Researcher: The target is a thioesterase from Pseudomonadota: MPPGRDAFRFWTEEKLRNADTDQFGHVNNAAVASLFEAGRMELFGNRPEDPDAAPLQIVVVRLLMNYHKELYYPGQVAIGTVVTRVGRTSFDLAQGLFLGSTCFASSEATCVAIDPASRQPAPIPAAMRGYLAAPHRAGGSRP

The starting minibinder is: MSLSEVDYLGLSEEEALEKAREFLRELQKERGGTPSVLIYNRMDKDGNMHTYVAELSADGTIRTFKAKSLLN

Predicted starting complex, target first:
């Protein structure tokens, strides 16, 4: 069953592009993946800067996407994101792709913190862990 | 190996594809035939990313393949 908007805490707005569609106007699966990526990148980009922290790379190692309904160009969509688990070196996200109240696709992602120098999993830094655990304001940038 | 666990160690290409297929087969048993895509990213010893995809179609078929990375 598709999730509702209330399942998500962090919101990103995106405008659908004609380039995201097939010849019949259907938003293709690769474009849906890119829309979920935009939501994750915005979540990560809003984290507090820590000038004393070592560099950190976040890699999505597993992504499950479910396609509930065909999405058509044009339109403005909202991507909801919520952190569902925080482990030592990894965390999970759930996302939903919405036009109005209708969920067109949902996803579950596992992300790993990587030390870019060693290219190995590393513990999530405390500031990042606090950010991932904190409630994000519902409806802040909600369409 | 649990489907919720991240294993960053080097699965062979064949192991990664079979793992993705088995995950979708189990999901199909649990949730029915909702079209789905499962993507694994794996980093090898040299730092190169490898992307493995399994697709569950509405008709219940599963196909797997290696692709350029779709995850960041």
């Amino acid at each position: 069953m598709p999730p509702g908007r209330d399942a998500f805490r962090f919101w990103t707005e995106e405008k659908l592009r004609n380039a995201d569609t097939d010849q019949f106007g259907h938003v293709n699966n690769a474009a849906v993946a890119s829309l979920f990526e935009a939501g994750r990148m915005e979540l990560f980009g809003n984290r507090p800067e820590d000038p004393d922290a070592a560099p950190l790379q976040i890699v999505v190692v597993r992504l499950l996407m479910n396609y509930h309904k065909e999405l058509y160009y044009p339109g403005q969509v909202a991507i909801g994101t919520v952190v569902t688990r925080v482990g030592r070196t990894s965390f999970d996200l759930a996302q939903g792709l919405f036009l109005g109240s209708t969920c067109f696709a949902s996803s579950e992602a596992t992300c790993v913190a990587i030390d870019p120098a060693s290219r190995q999993p590393a513990p999530i830094p405390a500031a990042m862990r606090g950010y991932l655990a904190a409630p994000h304001r519902a409806g802040g940038s909600r369409p | 190996m649990s489907l919720s666990e991240v294993d960053y160690l080097g699965l062979s290409e064949e192991e990664a594809l079979e793992k993705a297929r088995e995950f979708l087969r189990e999901l199909q048993k649990e949730r029915g035939g909702t079209p789905s895509v499962l993507i694994y990213n794996r980093m090898d010893k040299d730092g190169n990313m490898h992307t493995y995809v399994a697709e569950l179609s509405a008709d219940g078929t599963i196909r797997t393949f290696k692709a350029k990375s779709l995850l960041n």

Modeller: Every structure and change in binding discussed here is computed, not measured.

Researcher: The first candidate is E5D/L71F, in the binder's loops. E5 has no stable target contact, while L71 rests against target V60 and L63. Does the pair improve predicted affinity?

Modeller: No, predicted affinity is steady, so the starting design remains our reference. D5 makes no lasting contact either. F71 keeps target L63 but loses V60, and binder Y8 loses target I114 and P121. The larger ring seems to offer nothing extra.

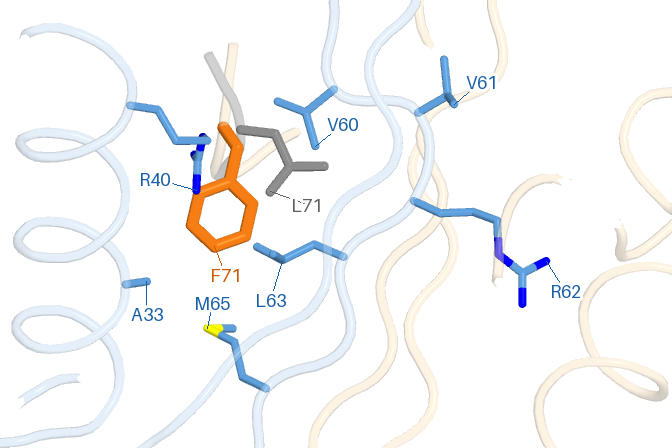
L71F beside target V60, L63 and M65, with the old side chain gray, the new one orange and target residues blue. The close-ups each come from a single predicted structure, whose polar contacts are dashed; the text follows the consensus of the predictions, so the two can differ.

Researcher: V37, in the binder's first strand, pairs its backbone with target M65 and lies against M65 and Y67. Does V37T help or hurt?

Modeller: It helps predicted binding and joins the reference. Threonine keeps those contacts and adds a hydrogen bond to target Y67. The gain probably comes from offering a hydroxyl within nearly the same shape as valine.

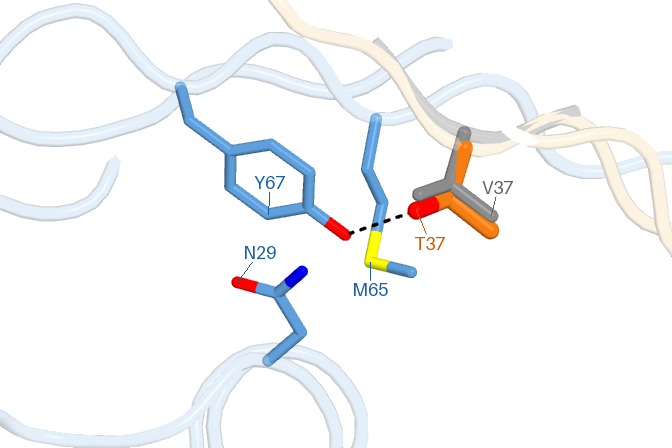
V37T with target N29, M65 and Y67.

Researcher: Binder loop residue P35 sits against target Y67, their backbones hydrogen-bonded, and binder strand residue Y40 contacts target R62. Does P35M/Y40H show enhanced affinity over the reference?

Modeller: No, modelled affinity is diminished, and both are dropped. M35 keeps proline's contacts, but H40 only grazes target V61 and R62. Either thinner packing or a looser loop could be responsible.

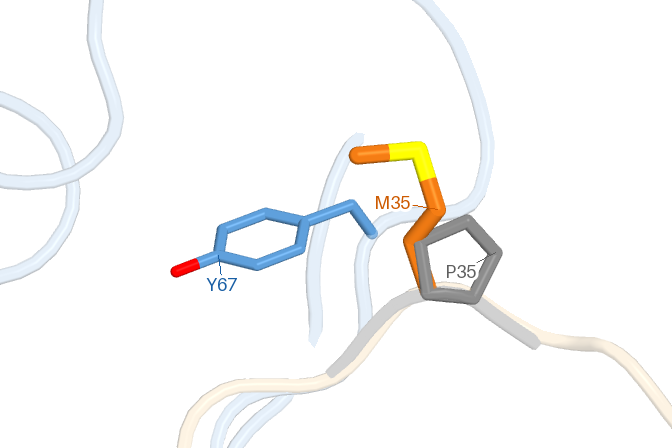
P35M with target Y67.

Researcher: Is P35W alone, at that same contact with target Y67, predicted to be the better binder?

Modeller: No, it is predicted far worse, so proline stays. Tryptophan retains the backbone bond and the packing, so those contacts don't explain the loss. Proline's rigid ring may hold the loop in a useful shape.

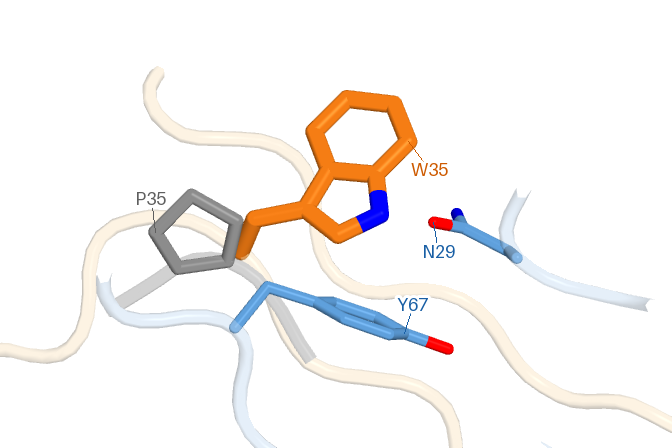
P35W with target N29 and Y67.

Researcher: Binder loop residue S2 has no regular partner, while T37 contacts target M65 and hydrogen-bonds to Y67. Can you tell me whether S2W/T37L improves affinity?

Modeller: Predicted affinity drops sharply, and neither is kept. W2 finds no partner, and L37 retains the backbone pairing and packing but loses the bond to target Y67. Leucine may be too bulky and nonpolar there, though W2 could share the blame.

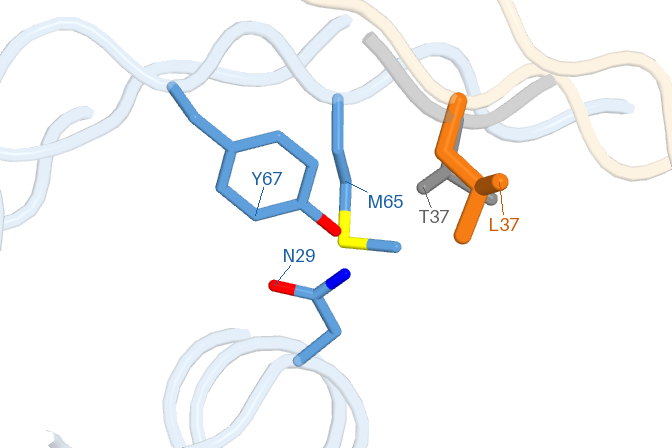
T37L with target N29, M65 and Y67.

Researcher: Binder loop residue Y8 currently has no stable contact, and strand residue I39 meets target L63 through both backbone and side chain. Does Y8F/I39M help or hurt?

Modeller: It helps in the prediction, and both carry forward. F8 leans on target R62, and M39 keeps the L63 contacts. Elsewhere, binder L3, V6 and L71 gain contacts with target L63, R62 and V60 respectively, while binder Y40 and M43 lose target R62 and R119. The rearranged packing may fit better, but neither mutation can be credited alone.

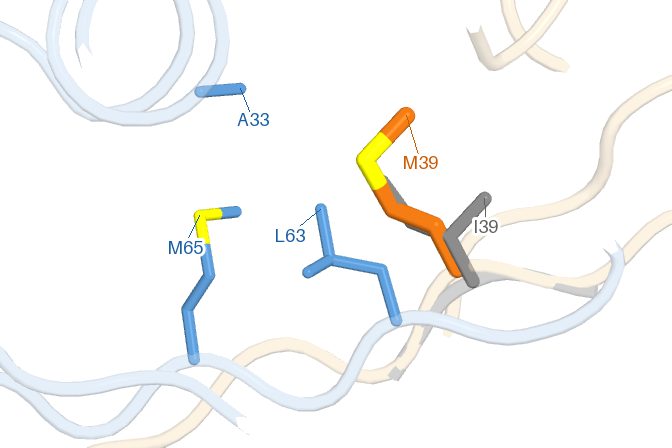
I39M with target A33, L63 and M65.

Researcher: Binder loop residue T34 just brushes target N66, Y67 and H68. Does T34I show enhanced affinity over the reference?

Modeller: No, computed affinity is comparable, so T34 stays. Isoleucine skims the same residues, probably too lightly for its hydrophobic surface to matter.

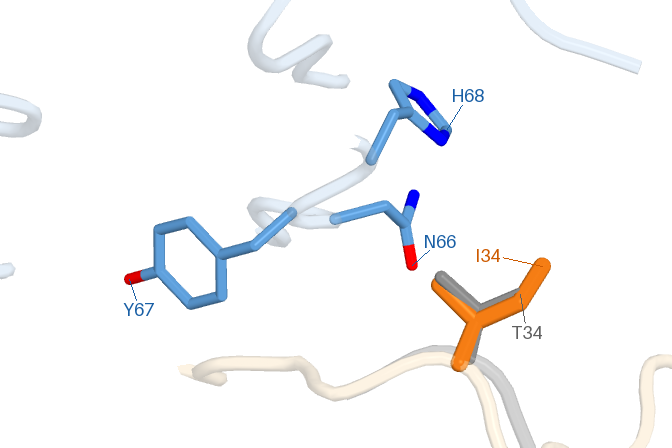
T34I with target N66, Y67 and H68.

Researcher: L27, in the binder's first helix, rests on target L64. Is L27I predicted to be the better binder?

Modeller: No, it is predicted comparable, and leucine remains. Isoleucine also reaches target L64, suggesting that either hydrophobic shape can cover it.

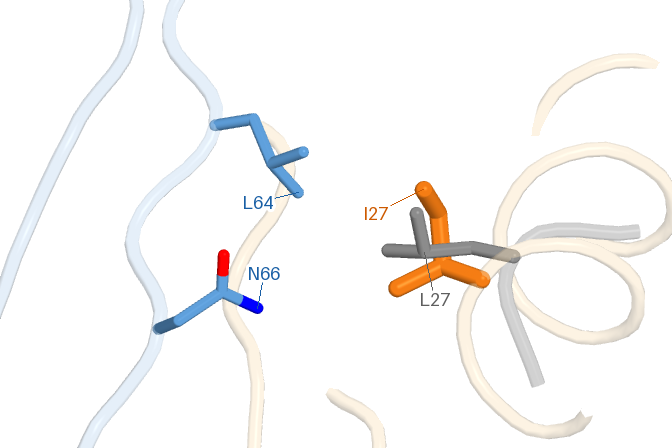
L27I with target L64 and N66.

Researcher: Binder loop residue S4 makes glancing contact with target R62, R85, D92 and T110. Does S4Q improve affinity?

Modeller: No, predicted affinity drops, so serine stays. Glutamine grazes only target T110. Binder L3 loses its contacts with target R62, L63 and L64, although binder F8, F23 and Y40 gain packing around target V61 and R62. The longer side chain may displace the binder's N-terminal loop.

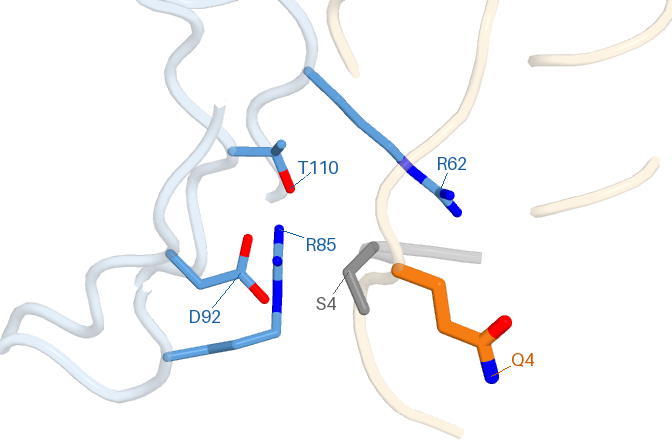
S4Q with target R62, R85, D92 and T110.

Researcher: On the binder's strand, S36 hydrogen-bonds to target N66. Does S36Y help or hurt?

Modeller: It helps modelled binding and enters the reference. Tyrosine trades that bond for packing against target L64 and N66. Binder F8, L9 and L38 gain target V61, V59 and R62 respectively. Binder L3 loses target L63, and binder P35 and T37 lose their hydrogen bonds to target Y67. The broad ring and added packing apparently outweigh those losses.

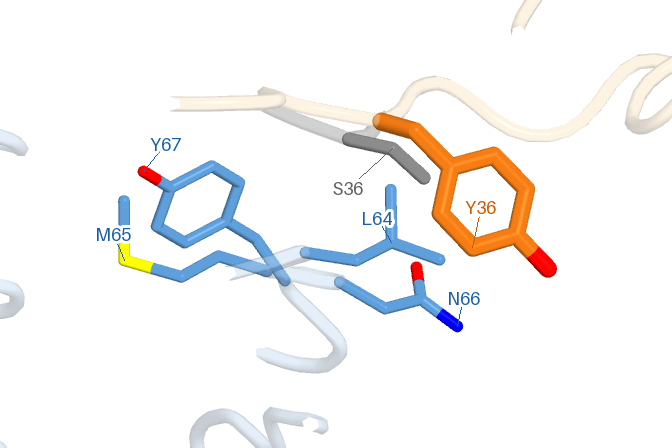
S36Y with target L64, M65, N66 and Y67.

Researcher: Binder F8 now lies against target V61 and R62. Does the reversal F8Y show enhanced affinity over the reference?

Modeller: No, expected affinity is comparable, so F8 stays. Tyrosine keeps target R62 but loses V61, and binder T37 regains its bond to target Y67. Either ring seems adequate here.

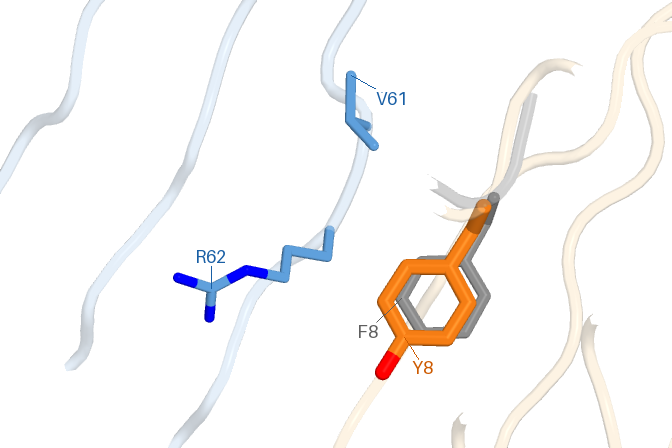
F8Y with target V61 and R62.

Researcher: Binder M39 pairs with the backbone of target L63 and now touches both L63 and M65. Is the reversal M39I predicted to be the better binder?

Modeller: No, it is predicted far worse, and methionine stays. Isoleucine holds target L63 but loses M65. Binder F8, L9 and L38 lose their recent gains, though binder L3 picks up target L63 and A109. Methionine's long, flexible chain probably fits where branched isoleucine cannot, which suggests it also drove the Y8F/I39M gain.

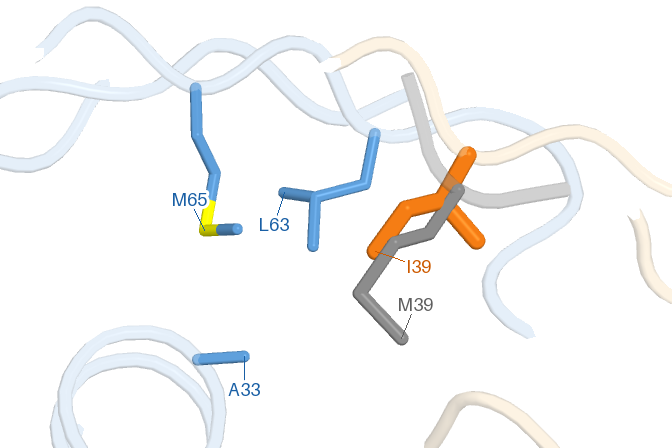
M39I with target A33, L63 and M65.

Researcher: Binder helix residue L24 scarcely reaches target L64. Can you tell me whether L24V improves affinity?

Modeller: Predicted affinity drops steeply, so L24 is retained. Valine has no stable target contact, and binder F23 and L9 lose target L64 and V59 respectively. Leucine may support the helix that presents F23, a job less suited to valine, which is shorter and a poorer helix former.

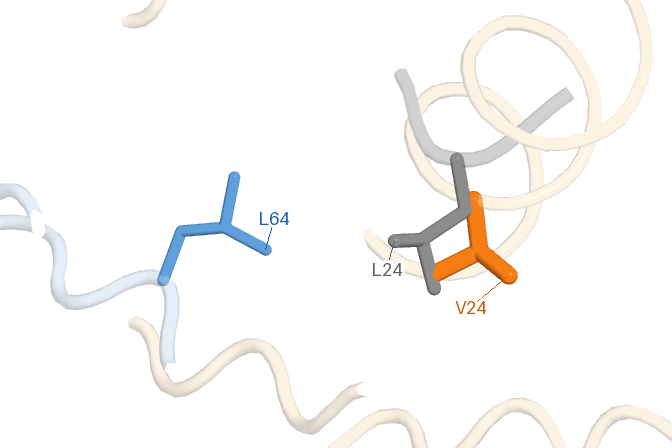
L24V with target L64.

Researcher: In this reference, binder S4 has no lasting target contact. Does S4Y help or hurt?

Modeller: It hurts predicted binding greatly and is discarded. Tyrosine makes no lasting contact either, so the contacts offer no explanation. The loop may accommodate a large residue poorly.

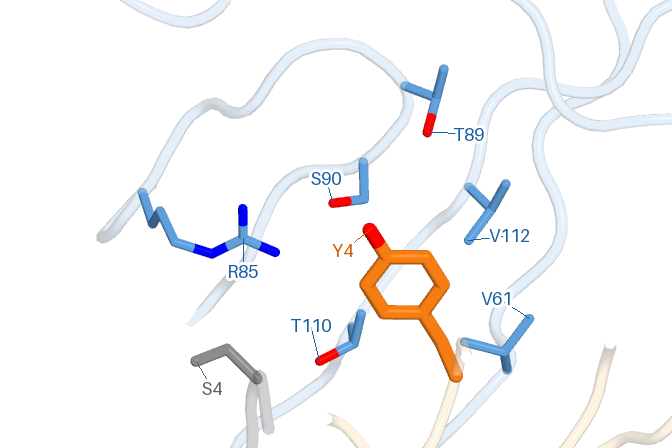
S4Y near target R85, T89, S90 and T110, with the old binder laid onto the new pose.

Researcher: At that same unengaged serine, does S4E show enhanced affinity over the reference?

Modeller: No, modelled affinity is greatly diminished, and serine stays. Glutamate finds no steady partner. Hydrogen bonds to target N66 and Y67 return, but binder F8 loses target R62, and binder L9 loses target V59 and V61. With glutamine and tyrosine also unfavorable, size seems a likelier cause than charge.

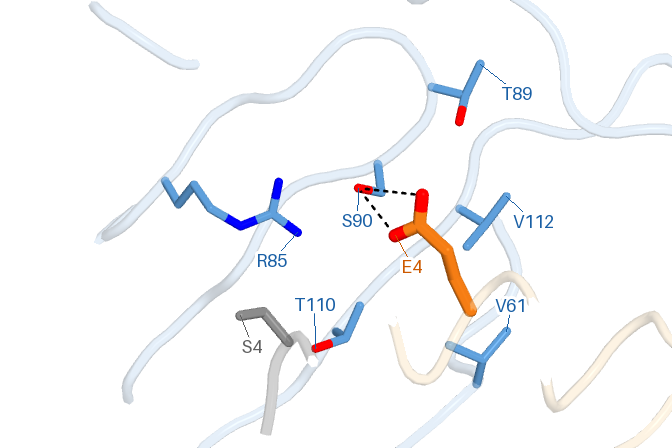
S4E near target R85, T89, S90 and T110, with the old binder laid onto the new pose.

Researcher: Binder T37 pairs with the backbone of target M65 and rests against M65 and Y67. Is T37E predicted to be the better binder?

Modeller: No, it is predicted comparable, so threonine remains. Glutamate keeps those contacts and adds hydrogen bonds to target N29 and Y67. The cost of stripping water from its charge may cancel their benefit.

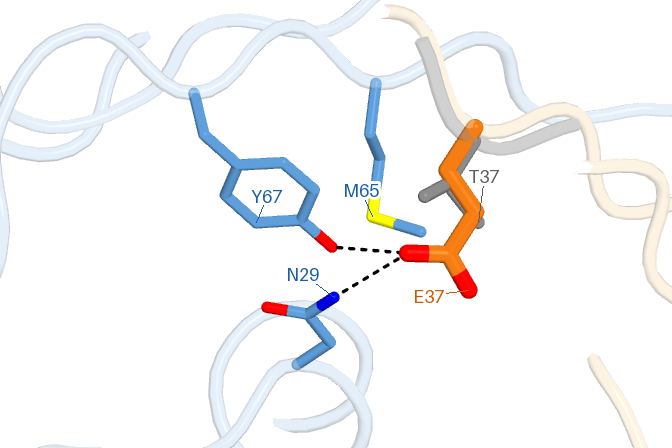
T37E with target N29, M65 and Y67.

Researcher: Binder loop residue V6 only grazes target V61. Does V6Y improve affinity?

Modeller: No, predicted affinity is steady, and valine stays. Tyrosine brushes target V61 and R62, while binder T37 recovers its bond to target Y67. The ring probably buries too little surface to matter.

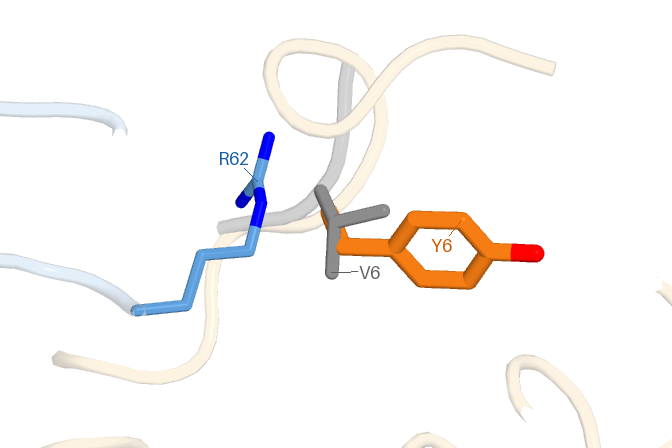
V6Y with target R62.

Researcher: R31, on the binder's helix, forms a salt bridge with target E108. Does R31S help or hurt?

Modeller: It hurts computed binding, so arginine is kept. Serine is short and uncharged, and the bridge disappears, which is the likely cause. Binder F8, L9 and L38 also lose packing, while binder T34 and P35 gain contacts with target N66 and Y67.

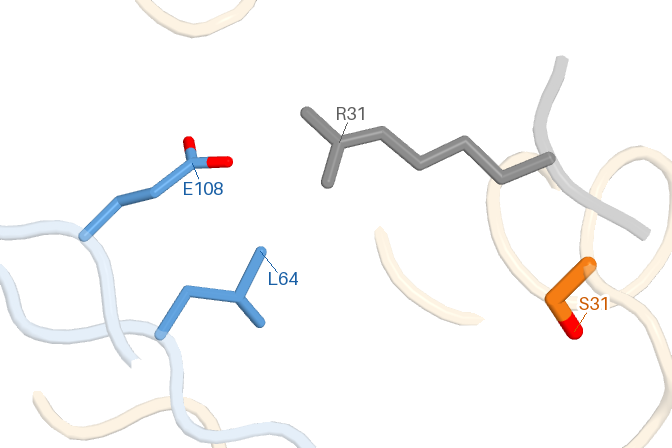
R31S with target L64 and E108.

Researcher: Binder V6 skims target V61, and binder strand residue L38 lies against target R62 and L64. Is V6L/L38Q predicted to be the better binder?

Modeller: No, it is predicted far worse, and neither is kept. L6 has no stable contact, while Q38 still touches target R62 and L64. Binder L9 and L71 lose packing, and binder E5 gains target T89, S90 and V112. A polar amide may suit target L64 poorly, but the loop mutation could also be responsible.

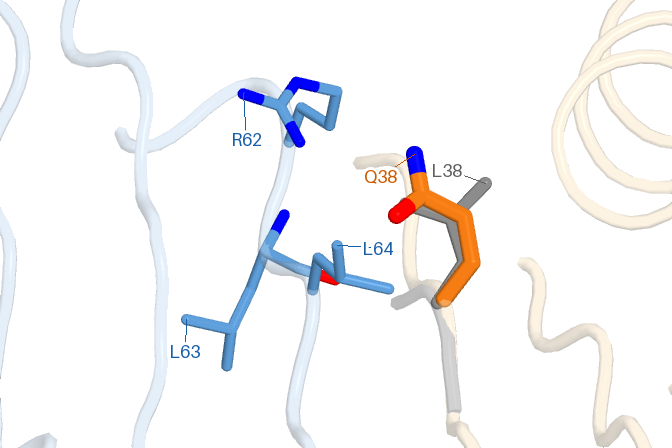
L38Q with target R62, L63 and L64.

Researcher: Which design is best overall?

Modeller: The one carrying Y8F/S36Y/V37T/I39M, which has a confidently modelled interface and is predicted to bind far better than the start: MSLSEVDFLGLSEEEALEKAREFLRELQKERGGTPYTLMYNRMDKDGNMHTYVAELSADGTIRTFKAKSLLN

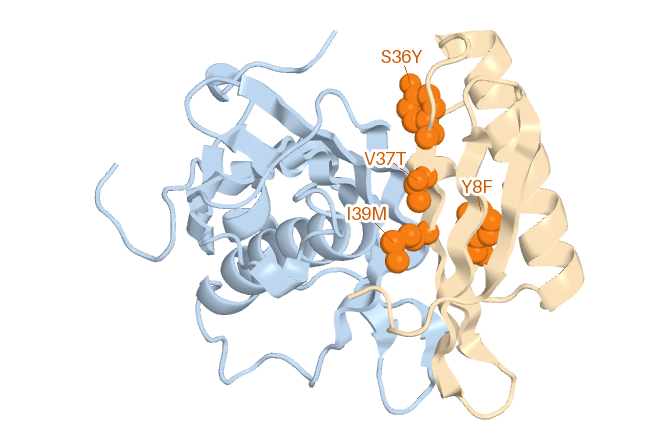
The final complex, with the target pale blue, the binder pale orange and side chains that differ from the start as orange spheres.

Researcher: What does this target want from a binder?

Modeller: The predictions favor a strand that pairs with the target's own, through backbone bonds from binder positions 37, 39 and 41 to target M65, L63 and V61. Along it, they favor an aromatic ring at 36, a polar residue such as threonine at 37 and flexible methionine at 39.

Around that strand, binder F23, L27, Y36 and L38 give target L64 a hydrophobic cover, and binder R31 supplies a long, positive side chain for target E108. Either phenylalanine or tyrosine serves at binder position 8, beside target R62.

The predictions also favor keeping binder S4, L24 and P35, which may shape the binder itself. They argue against larger residues at 4, valine at 24, tryptophan at 35, isoleucine at 39 and removal of the salt bridge. Leucine at 37 and glutamine at 38 are suspect, though each appears only alongside another mutation. Extra bulk alone at fringe positions 6 and 34 brings no predicted gain.